User: The target is a nuclear transport factor 2 family protein from an unclassified Streptomyces.

Target sequence: MKQSASSESARIVFASPARSGRIGTAIQREVRAPTACSEVAMSQHTHIPTRNQDVLNPTSLVQRYYRLVDERDISGLVSLFEPTAEYYRPGYEKLSGHADLENFYRAERVIESGRHTLSKIISEGREVAVHGTFDGVLRNGDKVAIRFADFFTTTSSGTFSLRETFFYTPLV

Starting minibinder: SPLARFEERLVRFSSRAQALERRLSARASTRSGRRRRREARAFFRAIGRYFRRELRKYGIRELSPDAQRAFRRLQRLLSERSS

Predicted structure:
């Protein structure tokens, strides 16, 4: 009597994104030598504190994030996060800051392409909870359709300080 | 380690869920507030299912005492009455 539970199809990507601290960044600190001297005579408009463009409310910010992810605009989506932001998701060590996020979205993320459909967004204060589905193709060619939940924390400046992703499949 | 990472996420989520629930409860005197609270609890319950599923891989007794307390707090938050 036998029920072949083909649970082995969980050939899930198992990329342990080993970050061994060998960053090929020839260290660009003060690489941007302050050329402000050359523009000192120019303008003097720094005396009014400017808000970054209209600050998006938390729901709009989250919707922009998913749009940029689906468009594969990595620089754009990373710019939505604080320089100190953290991102937790299954299968990875905590990602901290823009460098980790850039590396994840450009190199480690196993998704080749796809689209997020948000079925519910709940915003309260600076917290946003998202429930949705993702339909896409992985880098290995496999097609996926999954349900996910995300939990974001936003800042008063209209950025994210935290993203936390959960995957679940109510059908299994 | 995978277990340590799971524990960190569990502790963090339990704390955030409780904080958000408190804020939503404070606003549940209106119909709109009660609806939002009900929707948020459905979301937390979905995430609770994720944690229960993952916990089966380790067993409750393998968790640190802090993680065990976090899990119990989360279960209490999600049970019928969160007053």
């Amino acid at each position: 009597m036998k029920q072949s539970a083909s649970s082995e199809s969980a050939r899930i990507v198992f990329a342990s994104p080993a970050r061994s601290g060998r960053i090929g960044t020839a260290i660009q600190r003060e690489v941007r030598a302050p050329t402000a001297c050359s523009e000192v005579a120019m303008s003097q408009h720094t005396h009014i504190p400017t808000r970054n463009q209209d600050v998006l409310n938390p729901t709009s910010l989250v919707q922009r994030y998913y749009r940029l992810v689906d468009e594969r605009d990595i620089s754009g989506l990373v710019s939505l996060f604080e320089p100190t932001a953290e991102y937790y998701r299954p299968g990875y060590e905590k990602l901290s800051g823009h460098a980790d996020l850039e590396n994840f979205y450009r190199a480690e993320r196993v998704i080749e392409s796809g689209r997020h459909t948000l079925s519910k967004i709940i915003s309260e204060g600076r917290e946003v909870a998202v429930h949705g589905t993702f339909d896409g193709v992985l880098r290995n060619g496999d097609k996926v359709a999954i349900r996910f939940a995300d939990f974001f924390t936003t800042t008063s400046s209209g950025t994210f300080s935290l993203r936390e992703t959960f995957f679940y499949t109510p059908l299994v | 380690s995978p277990l340590a990472r799971f524990e960190e996420r569990l502790v963090r989520f339990s704390s955030r869920a409780q904080a958000l629930e408190r804020r939503l409860s404070a606003r549940a005197s209106t119909r709109s507030g009660r609806r939002r609270r009900r929707e948020a609890r459905a979301f937390f319950r979905a995430i609770g299912r994720y944690f229960r599923r993952e916990l089966r891989k380790y067993g409750i007794r393998e968790l640190s005492p802090d993680a065990q307390r976090a899990f119990r707090r989360l279960q209490r938050l999600l049970s019928e009455r969160s007053s």

Every structure and binding outcome here is a computed prediction, not a measurement.

What does Glu8Lys/Arg12Lys/Phe51Tyr do to the binder?

Advisor: It is predicted to be harmful. Originally, Glu8 and Arg12 on helix 1 hydrogen-bond to the target's Tyr88, and Phe51 on helix 2 rests against its Phe166. The mutant cannot be placed reliably, so its contacts are unknown.

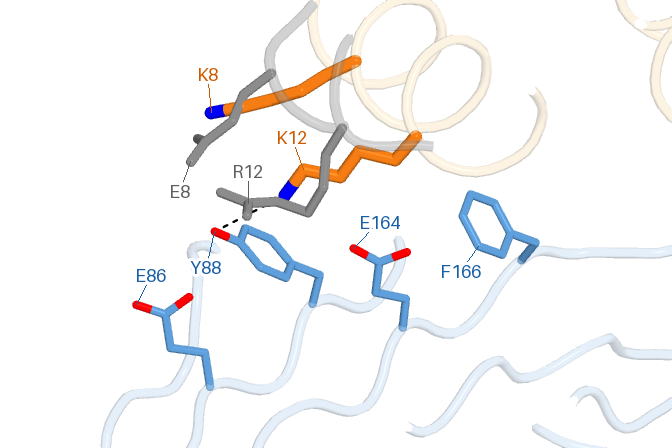
Arg12Lys and Glu8Lys near the target's Tyr88, Glu164 and Phe166, with old side chains gray, new ones orange and target residues blue. Each close-up shows one of several predicted models, with close polar atoms joined by dashes; some don't hold up in repeat predictions, and the text doesn't count them.

User: How about Glu8Gln/Phe44Tyr/Ile47Pro?

Advisor: This design is predicted to be damaging, and its pose is uncertain. Phe44 has no consistent contact to lose, but Ile47 lies against the target's Ala149 and Phe166. Proline could distort helix 2, though the other mutations may contribute.

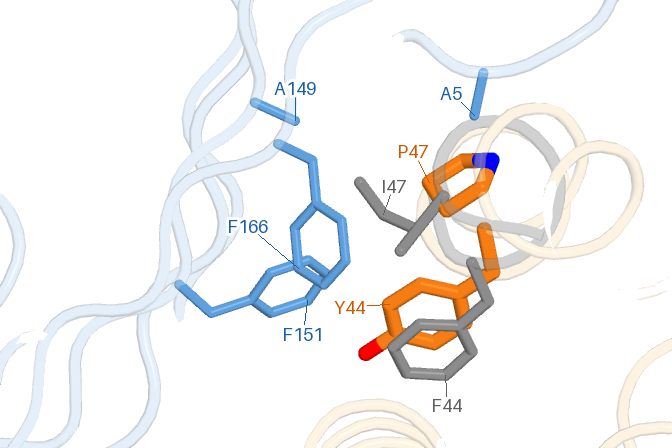
Ile47Pro and Phe44Tyr with the target's Ala149, Phe151 and Phe166.

User: And Phe43Arg?

Advisor: It is predicted to be very harmful. Phe43, on helix 2, covers the target's Ala129, Val130, Ala149 and Phe151. No dependable pose emerges with arginine, probably because this nonpolar patch accommodates a charge poorly.

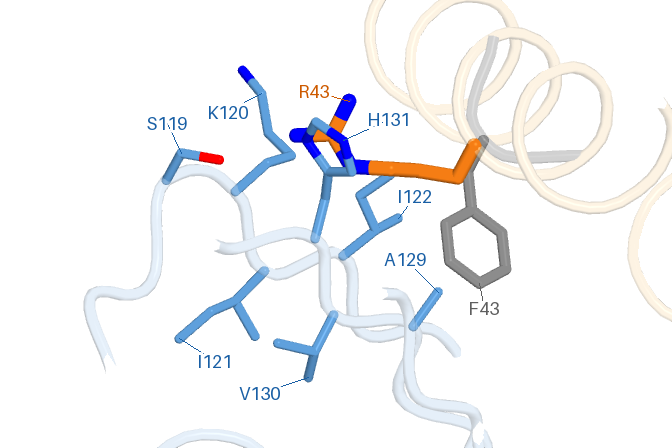
Phe43Arg, overlaid on the earlier pose, near the target's Ile122, Ala129 and Val130.

User: What about Arg12Tyr/Glu39Asn/Ala46Ile?

Advisor: Together they are predicted to be severely damaging. The original residues contact the target's Tyr88, Lys120 and Tyr168, respectively. Asparagine cannot keep Glu39's salt bridge, but with no trustworthy pose the cause stays open.

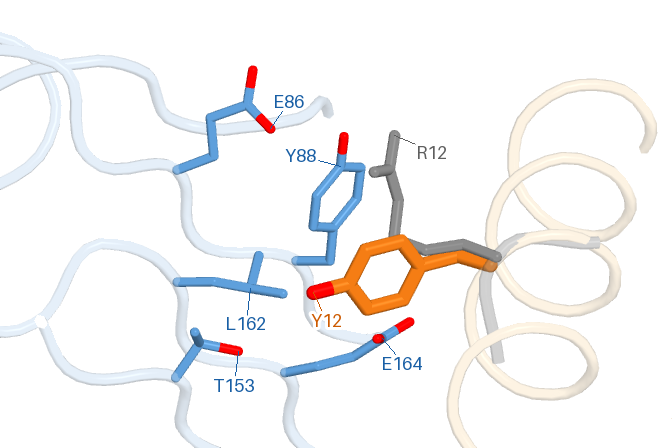
Arg12Tyr, overlaid on the earlier pose, near the target's Tyr88 and Glu164.

User: What does Ile47Phe do?

Advisor: It is predicted to be harmless, with no real gain. The ring keeps the target's Ala149 and Phe166 and adds Phe148 and Tyr168. However, the binder shifts and its Arg9 and Arg12 lose polar contacts, perhaps cancelling the benefit. The starting design remains the current lead.

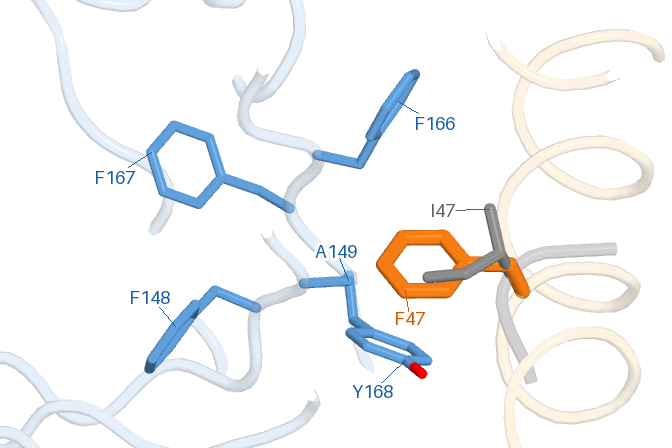
Ile47Phe, with the old binder overlaid on the new pose, beside the target's Phe148, Phe166 and Tyr168.

User: And Pro2Glu/Arg9Gln/Ile47Phe?

Advisor: This combination is predicted to be helpful and becomes the current lead. On helix 1, Arg9 forms a salt bridge with the target's Glu164 and a hydrogen bond to its Thr165 backbone. Gln9 bonds to the Phe167 backbone instead, still touching Phe166. The binder's Phe47 reaches the target's Phe167 and Tyr168, while position 2 has no steady contact either way. Since Ile47Phe alone is neutral, the gain seems to need at least one companion.

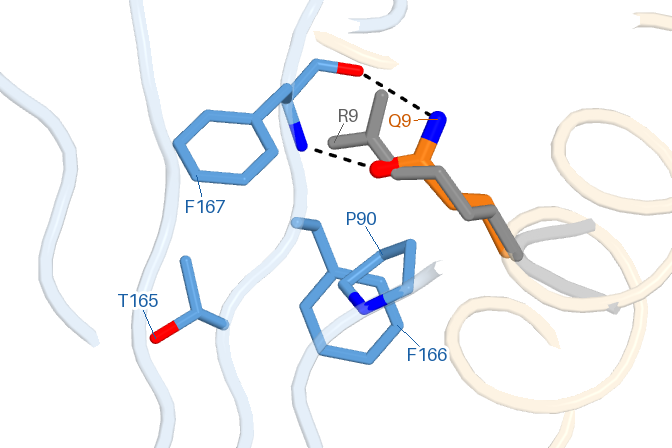
Arg9Gln, with the old binder overlaid on the new pose, near the target's Thr165, Phe166 and Phe167.

User: How does Phe13Leu/Arg16Gln/Phe43Met compare with that lead?

Advisor: It is predicted to be damaging. Leu13 preserves packing on the target's Phe151 and Phe166. Gln16 gives up a salt bridge to the target's Glu127 while hydrogen-bonding to Glu164, and Met43 loses the target's Val130 and Ala149. Their separate effects are unresolved.

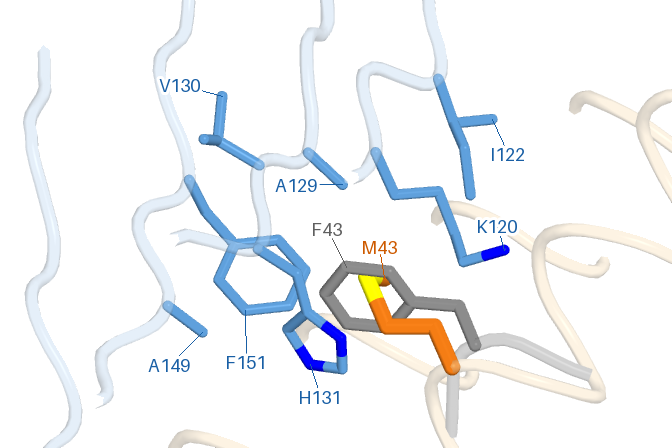
Phe43Met among the target's Ile122, Ala129, His131 and Phe151.

User: What about Phe43Leu?

Advisor: It is predicted to be highly advantageous, making this the current lead. Phenylalanine spreads across the target's strands from Ile122 to Phe151, whereas leucine touches only His131. The contacts alone don't explain the gain; a compact nonpolar residue may let helix 2 settle better as the pose shifts.

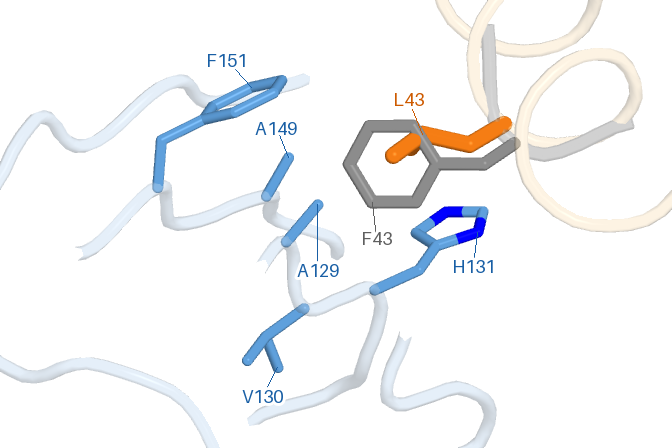
Phe43Leu, with the old binder overlaid on the new pose, near the target's Ala129, His131 and Phe151.

User: And Leu24Ile/Glu39Asp/Tyr50Ile?

Advisor: The set is predicted to be harmful. Positions 24 and 50 still touch the target's Glu124 and Tyr168, respectively. The shorter Asp39 gains a salt bridge with the target's Lys120 but loses Ile122. Poorer packing is plausible, and all three new residues favor helices less than their predecessors.

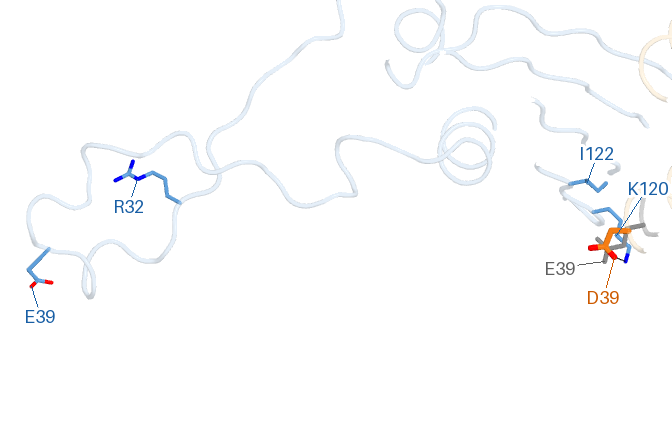
The binder's Glu39Asp near the target's Lys120 and Ile122.

User: What happens with Phe47Leu?

Advisor: It is predicted to be damaging. Phe47 touches the target's Phe148, Ala149, Phe166, Phe167 and Tyr168, while leucine retains only Tyr168. In this lead, the broad ring appears to fill the aromatic patch better.

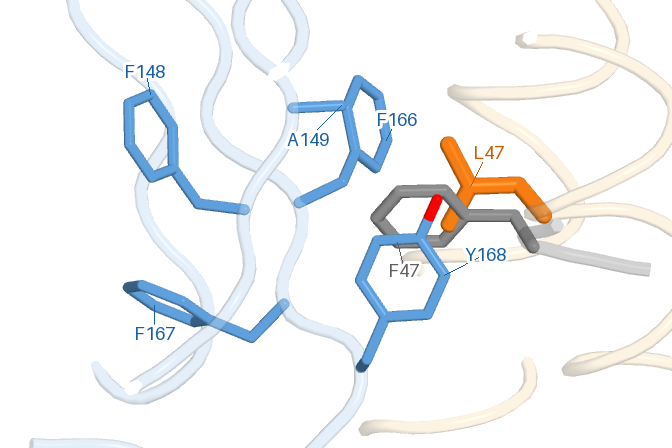
Phe47Leu beside the target's Phe148, Phe166 and Tyr168.

User: And Arg27Asn?

Advisor: This mutation is predicted to be tolerated, leaving the current lead in place. On helix 1, a salt bridge to the target's Glu124 gives way to a hydrogen bond and packing with the same residue. A neutral polar partner seems sufficient.

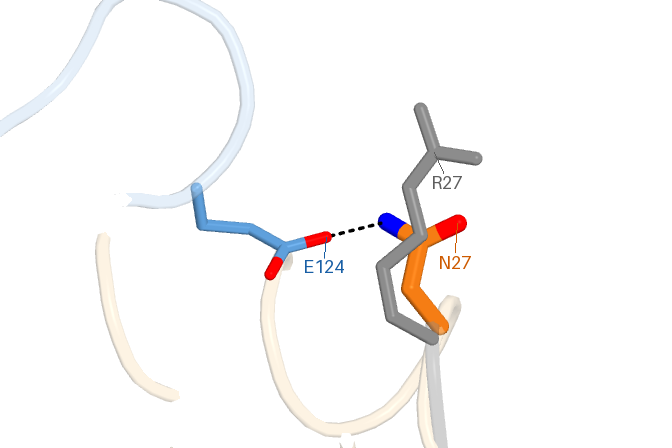
Arg27Asn, with the old binder overlaid on the new pose, beside the target's Glu124.

User: How about Arg16Lys/Arg35Tyr/Leu43Tyr?

Advisor: That design is predicted to be very damaging. Lys16 keeps the salt bridges to the target's Glu127 and Glu164, and position 35 stays out of steady contact. Tyr43 extends well beyond the target's His131 and hydrogen-bonds to its Val130 backbone. Renewed bulk is a reasonable suspect, given leucine's advantage over phenylalanine, but it is not isolated here.

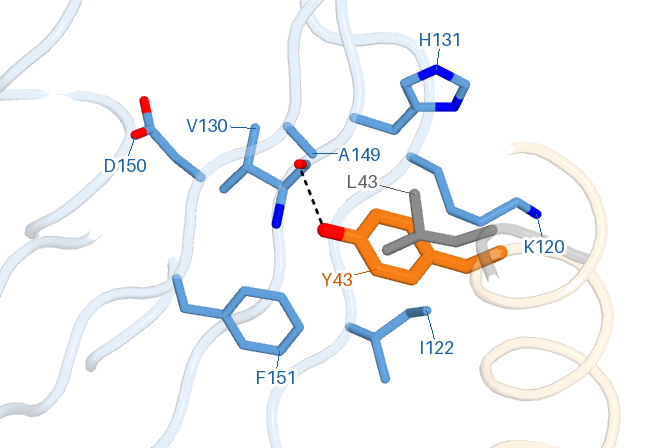
Leu43Tyr among the target's Ile122, Val130, His131 and Phe151.

User: What does Leu24Ala do?

Advisor: It is predicted to be strongly harmful. Both side chains touch the target's Glu124 from helix 1, but the pose moves and the binder's Arg36 loses its hydrogen bond to the target's Ser123 backbone. Leucine may brace this part of the interface.

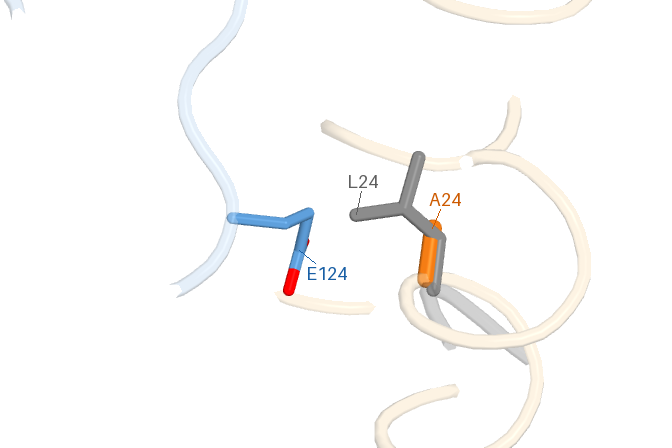
Leu24Ala, with the old binder overlaid on the new pose, beside the target's Glu124.

User: And Arg16Ala?

Advisor: It is predicted to be harmless, and the current lead stands. Salt bridges to the target's Glu127 and Glu164 disappear, yet alanine still touches Phe151, now joined by the binder's Leu20. The bridges may contribute little, or the new packing may compensate.

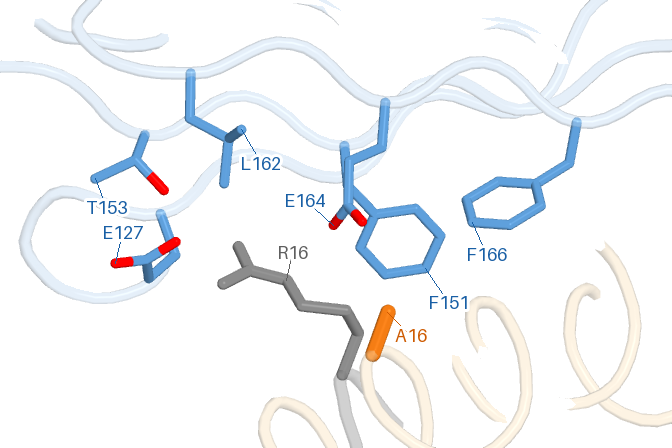
Arg16Ala near the target's Glu127, Phe151 and Glu164.

User: What about Ala40Gly/Ala42Gly/Tyr50Trp?

Advisor: These mutations are predicted to be harmful together. Trp50 keeps tyrosine's packing on the target's Tyr168 and adds a hydrogen bond to its backbone. Positions 40 and 42 only graze the target's Ile122 and Lys120, before and after. Two glycines could loosen helix 2, so tryptophan's own effect is unknown.

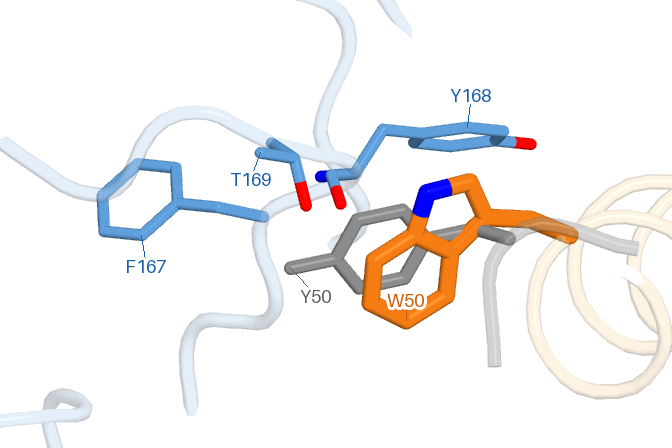
Tyr50Trp beside the target's Phe167, Tyr168 and Thr169.

User: And Leu24Lys?

Advisor: It is predicted to be severely damaging. Lysine lies against the target's Glu124, as leucine does, without forming a salt bridge. Meanwhile the binder's Arg27 loses its bridge to Glu124, and its Arg36 loses the bond to the target's Ser123. As with alanine, leucine's nonpolar shape seems hard to replace.

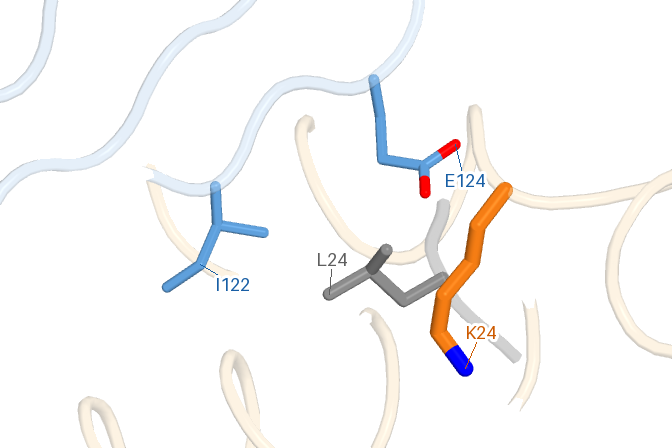
Leu24Lys near the target's Ile122 and Glu124.

User: What does Arg5Val do?

Advisor: It is predicted to be advantageous and becomes the current lead. Early in helix 1, valine keeps arginine's contacts with the target's Pro90 and Gly91 and adds Leu171. A small hydrophobic side chain probably suits these nonpolar loop residues better.

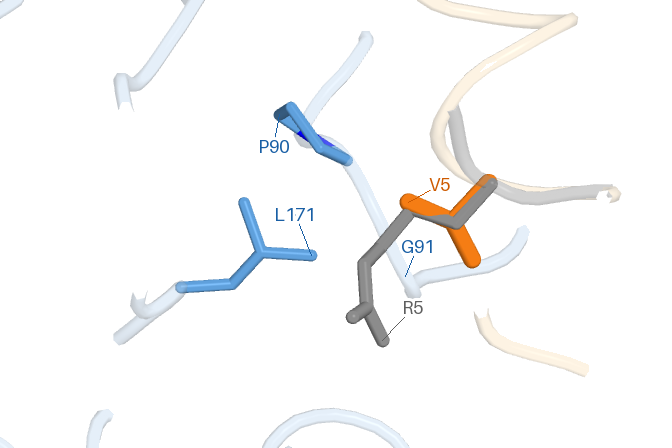
Arg5Val, with the old binder overlaid on the new pose, near the target's Pro90, Gly91 and Leu171.

User: And Ala46Glu?

Advisor: It is predicted to be tolerated, without displacing the current lead. Ala46, on helix 2, hydrogen-bonds through its backbone to the target's Tyr168. Glutamate also bonds to Tyr168, touches His131 and forms a salt bridge with Arg147. The cost of stripping water from these charges may offset the gain.

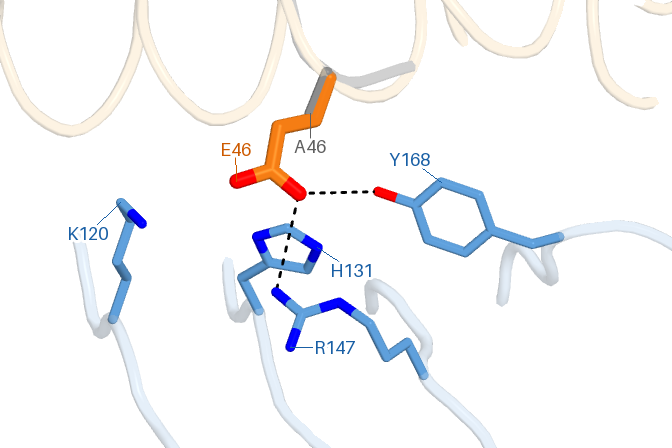
Ala46Glu, with the old binder overlaid on the new pose, near the target's His131, Arg147 and Tyr168.

User: Which design is best overall, and what does this target want?

Advisor: The best carries Pro2Glu/Arg5Val/Arg9Gln/Phe43Leu/Ile47Phe. It is predicted to be far better than the start, with a confidently modelled interface.

Final sequence: SELAVFEEQLVRFSSRAQALERRLSARASTRSGRRRRREARALFRAFGRYFRRELRKYGIRELSPDAQRAFRRLQRLLSERSS

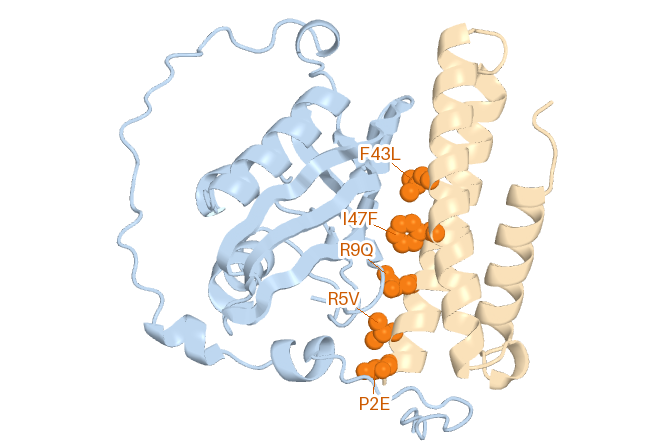
The final complex, with the target pale blue, the binder pale orange and side chains that differ from the start as orange spheres.

The predictions favor well-fitted nonpolar side chains on the binder: valine at 5 against the target's Pro90 and Leu171, leucine at 24 beside its Glu124, compact leucine at 43 by its His131, and phenylalanine at 47 against its Phe166 and Tyr168. The binder's Phe13 and Tyr50 add aromatic packing, and its Gln9 and Arg36 hydrogen-bond to the target's backbone, though none is tested alone.

Salt bridges appear more negotiable: the binder's Arg16 and Arg27 are individually replaceable, and adding a bridge at 46 brings no clear gain. The predictions argue against arginine or aromatic bulk at 43, alanine or lysine at 24, leucine at 47 and, more tentatively, proline or glycine within helix 2.